# Designing a minibinder against a condensation domain-containing protein

The target, from a Bacteroidota condensation domain-containing protein: YELSPLQEGMYYHWLAEGSSSLYCEQTSYRVRAETLDIEVLKGAYDQLTARHAVLRTSFSNDYAGRSLQIVRKEVPGNFSYEKLDREAEQQAQVALIRKQDRGRGFDLSRGSQMRLHVIDLSAGEYEFIWSHHHILMDGWCTSVLINDFNELLSAAIRGSTADLPPVMPYSDYIKWLKAIDRERS

The starting binder, 66 residues long: SRRPVIAELFLRSPSGEVEPWILIFPDVSDEALRASIAEYRREARRRGGELEVYVRLADGRRFRLR

Predicted starting complex, target first:
């Protein structure tokens, strides 16, 4: 697929600057559950990635020098997990991890342009840290992806299957995105 | 009716801004969930704000809990 003018600008900036954190956004919140199994978390994230083509899209130049976005059949999940000790400095440690995560960019030529990092705070408390590159979300709502993950995770915790509506085909999303960019240009 | 499977807790600041704060995946009784919500409501008030709670049922219905 072709890039929109806005996507193209972000892609060429990334080519010039490498793994810059410019155009990256982070959202975090606390999660309370009894013990969450790391394999349950990873499985829910894998289902999210399989469900949403935008999470499997990368960017490259073709042999004609044109910028293209490529929907991959499979990508490595951008899910990570760590456990903190039950120390008095947990808030400071979480803040440091969030800051370090904000300093990381994305490799637009590979994998997903969104990631989830889960911090296990013990005693059924977790911090979910979502990060994404804006090239993924020019007109696509991040809240849809996060809400779908919460549904997939809830179903996995209960040992059931999430009943989610069909996902918009990525081709329809690209058509919509091009129409918005023409209005802005 | 059916038990909540997700509780979404938002913090409303004194300025009226609302942001996601706590997500609960309840594995225990409705009493335990209500007790947890009450604790977060007290904490929201200590911060000068208010708690907004939305629950989701297994059938997908979502509504605000008063």
């Amino acid at each position: 697929y072709e890039l929109s003018p806005l996507q193209e600008g972000m892609y060429y900036h990334w080519l010039a600057e490498g793994s810059s954190s410019l155009y990256c956004e982070q959202t975090s919140y606390r999660v309370r559950a009894e013990t969450l199994d790391i394999e349950v978390l990873k499985g829910a994230y894998d289902q999210l990635t399989a469900r949403h083509a935008v999470l499997r899209t990368s960017f490259s130049n073709d042999y004609a020098g044109r910028s293209l976005q490529i929907v991959r059949k499979e990508v490595p999940g951008n899910f990570s997990y760590e456990k903190l000790d039950r120390e008095a400095e947990q808030q400071a440690q979480v803040a440091l991890i969030r800051k370090q995560d904000r300093g990381r960019g994305f490799d637009l030529s590979r994998g997903s342009q969104m990631r989830l990092h889960v911090i296990d705070l013990s005693a059924g408390e977790y911090e979910f840290i979502w990060s994404h590159h804006h090239i993924l979300m020019d007109g696509w709502c991040t809240s849809v992806l996060i809400n779908d993950f919460n549904e997939l995770l809830s179903a996995a915790i209960r040992g059931s299957t999430a009943d989610l509506p069909p996902v918009m085909p990525y081709s329809d999303y690209i058509k919509w995105l091009k129409a918005i960019d023409r209005e802005r240009s | 009716s059916r038990r909540p499977v997700i509780a979404e807790l938002f913090l409303r600041s004194p300025s009226g801004e609302v942001e996601p704060w706590i997500l609960i995946f309840p594995d225990v009784s409705d009493e335990a969930l209500r007790a947890s919500i009450a604790e977060y409501r007290r904490e929201a008030r200590r911060r000068g704000g208010e708690l907004e709670v939305y629950v989701r049922l297994a059938d997908g219905r979502r509504f605000r809990l008063r």

The site had two parts: a target strand running through Y29, R30, V31 and R32, and a target helix carrying N150, E151, L153, S154, I157 and R158. The binder's second strand paired with the target strand through backbone hydrogen bonds. Binder F25 packed between strand and helix, while binder V5, I6 and R56 met the helix.

Nothing was measured in a lab; all structures and effects here are computed predictions. Each mutant was built on and compared with the best design so far, called the reference. Mutations always name binder residues.

## The paired strand and its flanking charges

D27K/R56K was predicted to bind more tightly and became the reference. Binder D27, in the loop after the pairing strand, had lain close to target E34. Lysine kept that contact without the like charge, which plausibly helped. On the third strand, K56 preserved the salt bridge to target E151, though the two mutations were not tested separately.

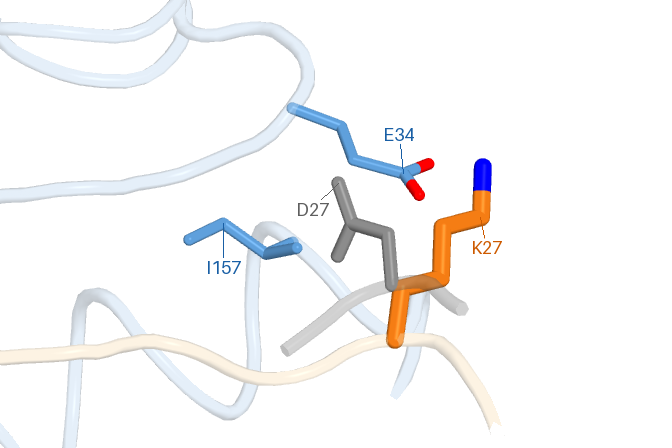
D27K near target E34 and I157, with the old side chain in gray, the new one in orange and target residues in blue. Dashes in these pictures mark polar contacts in a single prediction; the discussion ignores those that don't recur across predictions.

I22N/L23V/K27R/Y40I was predicted to bind far more weakly. Binder L23 had packed against target Y29, V31 and N150, and Y40, on the binder's helix, against target R32. Smaller side chains may have weakened both contacts, but the model could not place this mutant reliably.

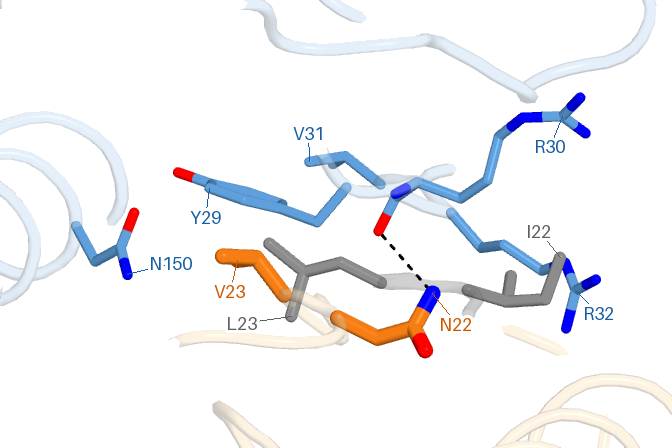
L23V and I22N beside target Y29, R30, V31, R32 and N150.

I6V/W21Q/L23Y/K56R left predicted binding about the same, and the reference stayed. Binder Q21 and Y23 kept their backbone hydrogen bonds, as expected of bonds that need no particular side chain, and R56 still paired with target E151. The shorter V6 lost target N150, while binder S36 gained a hydrogen bond to target R32, so gains and losses may have cancelled.

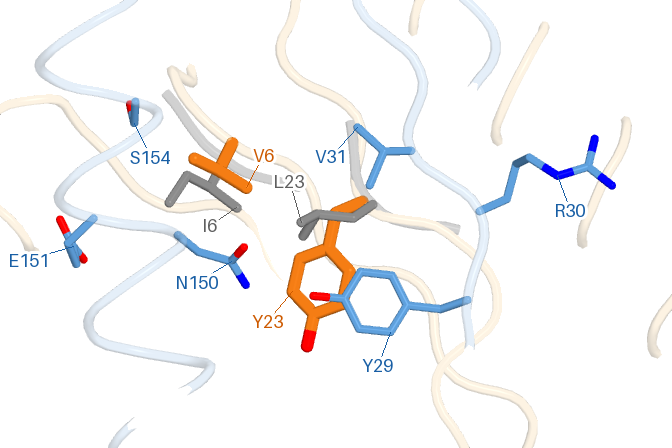
L23Y and I6V with target Y29, R30, V31, N150, E151 and S154.

I22V/L23Y was predicted to bind more tightly and was carried forward. Binder V22 rested against target R30, which isoleucine had only grazed. Y23 gave up target V31 but kept Y29, N150 and the backbone pairing. Both new residues suit strands, although the contacts do not clearly explain the gain.

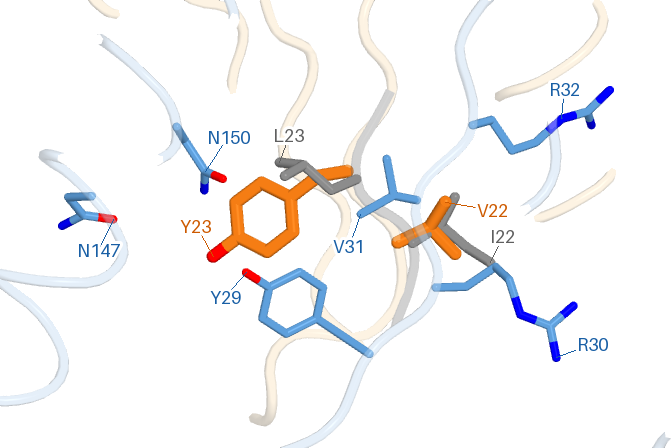
L23Y and I22V among target Y29, R30, V31, R32, N147 and N150.

## Between the target's strand and helix

For F25L/K56N, the prediction was weaker binding. Binder F25 had filled a largely hydrophobic pocket formed by target V31, N150, L153, S154 and I157. In a shifted pose, leucine reached target A33 and L36 but lost N150 and S154. Neutral N56 also lost the salt bridge to target E151, so either mutation could have been responsible.

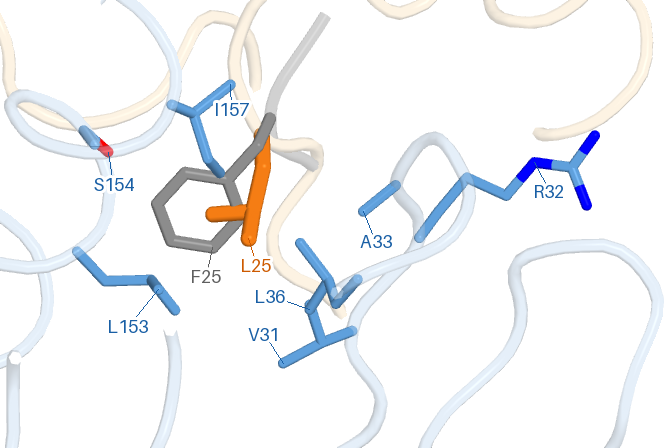
F25L with target V31, R32, A33, L36, L153, S154 and I157.

F25L/E39F was predicted to bind much more weakly, with no dependable placement on the target. Binder E39, on the helix, had only brushed target R32. A second decline involving F25L suggested that the pocket preferred the larger ring, without isolating that effect.

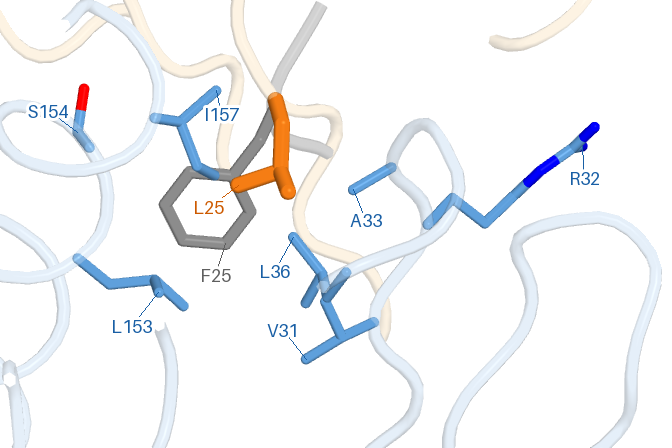
F25L, laid onto the earlier design's pose, near target V31, R32, A33, L36, L153, S154 and I157.

Y23R/E39S also brought a steep fall in predicted binding. Binder R23 kept the backbone pairing and target Y29 but lost N150, while S39 made no lasting contact. Adding a positive charge and removing a negative one near target R30 and R32 may have been unfavorable.

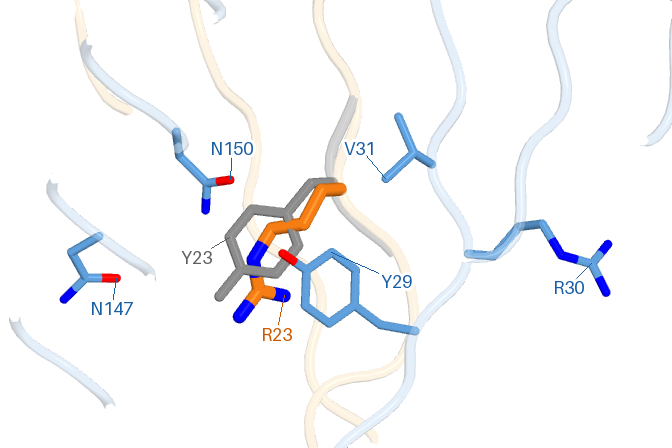
Y23R beside target Y29, R30, V31, N147 and N150.

W21V/V22I/P26F/K27D was predicted to bind more tightly and became the reference. The binder's strand slid by one residue. Where P26 had made no steady contact, F26 took over the pocket from F25, along with the backbone bond to target R32. Unlike proline, phenylalanine has a backbone NH to donate, which may have favored this register.

Binder I22 and I24 now supplied the other backbone bonds, V21 packed on target Y29, and Y23 lay across target R30, V31 and R32 with a hydrogen bond to E125. Position 27 left target E34 for the fringe of R158, probably making aspartate acceptable again.

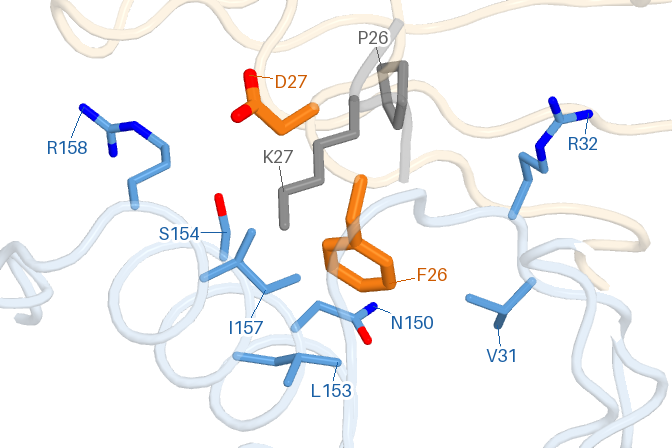
P26F and K27D, with the old binder laid onto the new pose, near target V31, R32, N150, L153, S154, I157 and R158.

## The helix face and the strand register

I6T/R62L was predicted to bind far more weakly, and its position on the target was uncertain. Binder I6, on the first strand, had packed against target N150 and S154, while R62, on the fourth, had formed a salt bridge with target E151. The mutant thus reduced nonpolar bulk and removed a complementary charge together.

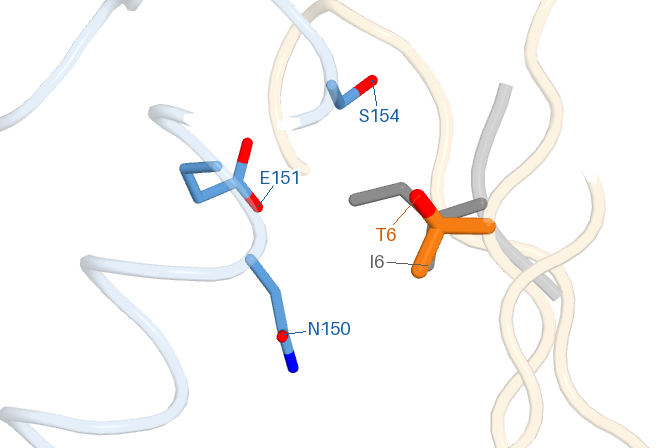
I6T, laid onto the earlier design's pose, beside target N150, E151 and S154.

With Y23L/F26P/K56R/A58S, predicted binding was much weaker. Binder P26 lay against target R158 instead of filling the pocket. L23 lost the hydrogen bond to target E125 and resumed backbone pairing with R30 and R32, marking a return to the old register. Binder R56 kept its salt bridge and position 58 stayed peripheral, so the strand mutations seemed the likelier cause.

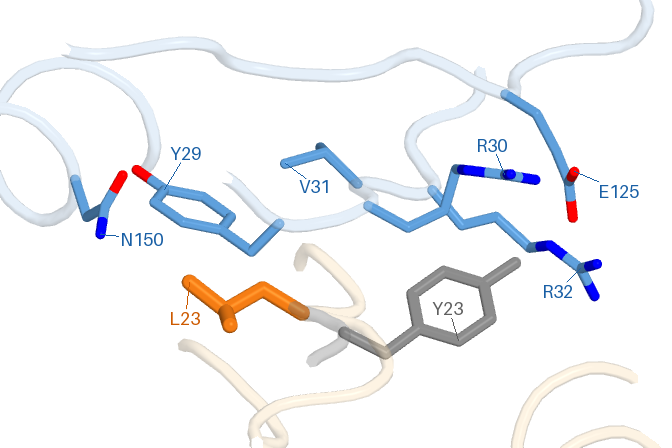
Y23L with target Y29, R30, V31, R32, E125 and N150.

V5P/I24A was likewise predicted to bind far more weakly. Binder A24 retained its backbone bonds and contact with target Y29, though with less surface to bury. Proline, which fits strands poorly, lost V5's packing on target R158. Binder I6 lost target S154 and binder R62 lost its salt bridge, suggesting a looser hold on the helix.

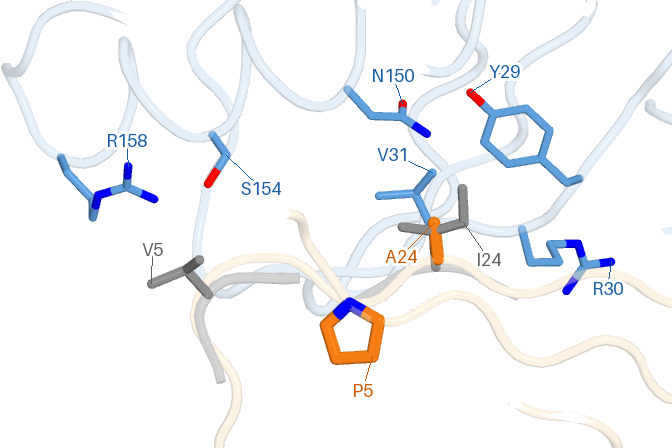
I24A and V5P near target Y29, R30, V31, N150, S154 and R158.

A32D/R62L lowered predicted binding sharply. On the binder's helix, A32 had just touched target R32; in a shifted pose, aspartate sat near the like-charged target E34. Leucine could not replace R62's salt bridge to target E151. Both changes looked electrostatically unfavorable.

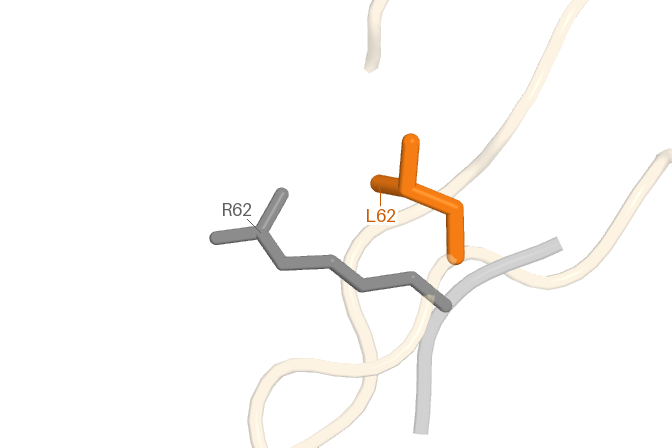
R62L, with the old binder laid onto the new pose and no target residue close enough to draw.

I6N/I24D/F25E/F26R was predicted to bind far more weakly, and no reliable complex emerged. Four hydrophobic contact residues became polar or charged, including the binder's pocket-filling F26. Burying arginine beside target V31, L153 and I157 would probably be costly, but its share of the loss could not be separated.

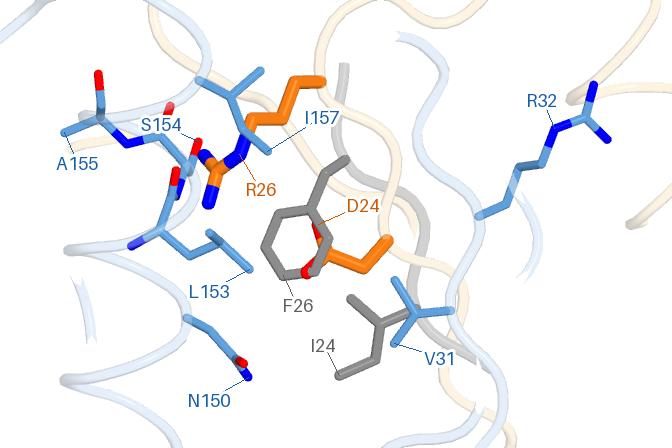
F26R and I24D, laid onto the earlier design's pose, near target V31, R32, N150, L153, S154, A155 and I157.

## Around target Y29, R30 and E151

For V5A/I22V/D27Q/A32G, much weaker binding was predicted. Binder A5 only skimmed target R158, and Q27 and G32 lost their faint contacts. V22 packed on target R30 and V31, while the backbone bonds to R30 passed to binder V21 and Y23. The strand had apparently slipped back even with F26 present.

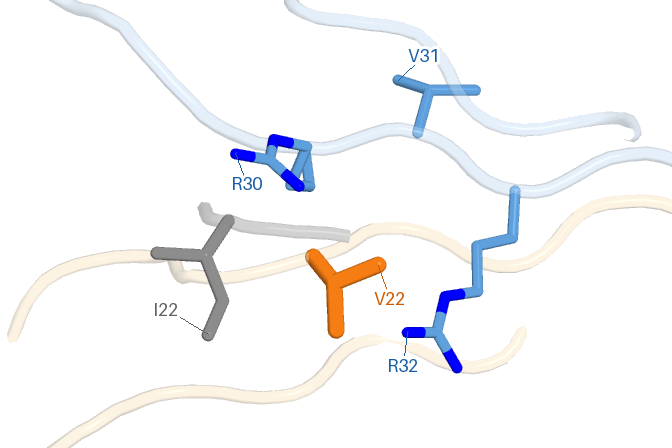
I22V, with the old binder laid onto the new pose, beside target R30, V31 and R32.

V21Y/R62T, too, was predicted to bind far more weakly. Binder Y21 bonded to the backbone of target R30 instead of packing on Y29, and Y23 returned to its old pairing. T62 could not maintain the salt bridge to target E151. Either the register or the missing charge could account for the loss.

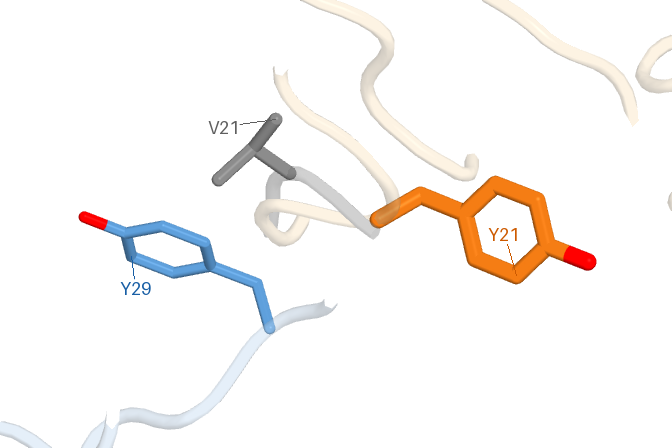
V21Y beside target Y29.

V21L/K56R was predicted to bind more weakly. Binder L21 also traded packing on target Y29 for a backbone bond to R30, hinting that valine fitted this register better. Binder R56 kept its contacts with target E151, but R62 lost its salt bridge, perhaps crowded out by the second arginine.

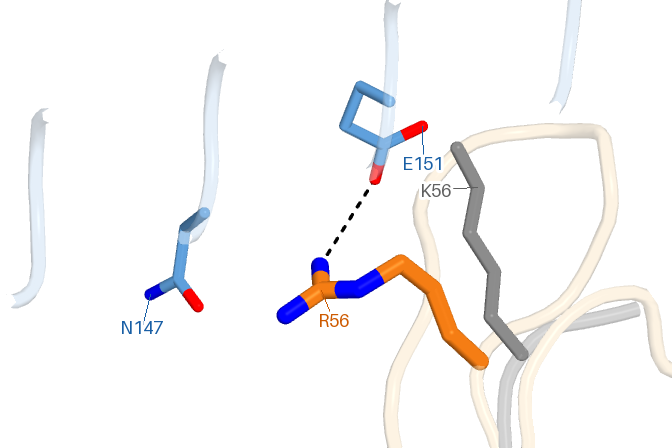
K56R near target N147 and E151.

I6V/I22Q was predicted to bind much more weakly. Binder V6 lost its grip on target N150 and S154. Q22 kept the backbone bond to target R30 and took over Y29 from binder V21, while binder Y23 lost target V31 and R32. I6V had been tolerated in an earlier combination, so the cause may have been the glutamine or the different register.

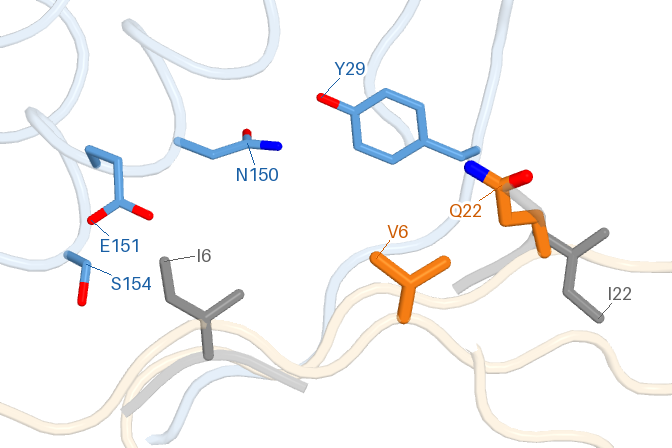
I22Q and I6V with target Y29, N150, E151 and S154.

## What the target wants from a binder

The best design came from W21V/V22I/P26F/K27D. It had a confidently modelled interface and was predicted to bind far more tightly than the start. Because positions 22 and 27 had reverted, its net mutations were W21V/L23Y/P26F/R56K.

Its sequence: SRRPVIAELFLRSPSGEVEPVIYIFFDVSDEALRASIAEYRREARRRGGELEVYVKLADGRRFRLR

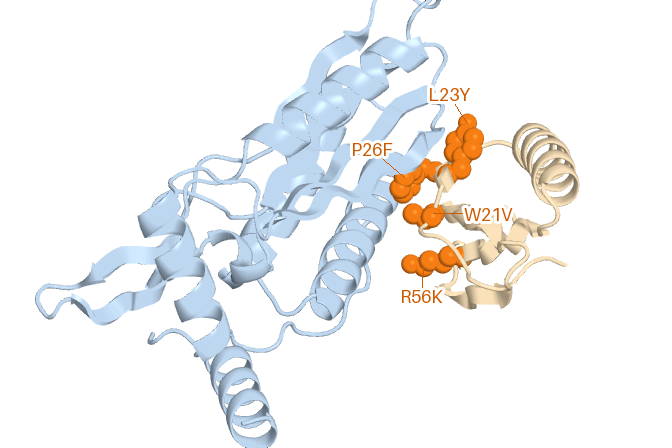
The whole final complex, with the target in pale blue, the binder in pale orange and side chains that differ from the start as orange spheres.

Mutations always came in groups, so preferences at single positions remain inferences. The predictions favored a binder strand paired with target R30 and R32, with isoleucines at 22 and 24 and a phenylalanine at 26 filling the pocket beside target V31, L153 and I157. They also favored valine at 21 against target Y29 and tyrosine at 23 reaching target E125.

On the target helix, they favored branched hydrophobic residues at binder positions 5 and 6, against R158, N150 and S154, and positive side chains at 56 and 62, both paired with E151. They argued against proline or charge at the pocket position, smaller side chains at 5, 6 and 24, acidic residues close to target E34, loss of either salt bridge, and combinations that let the strand slip back to its starting register.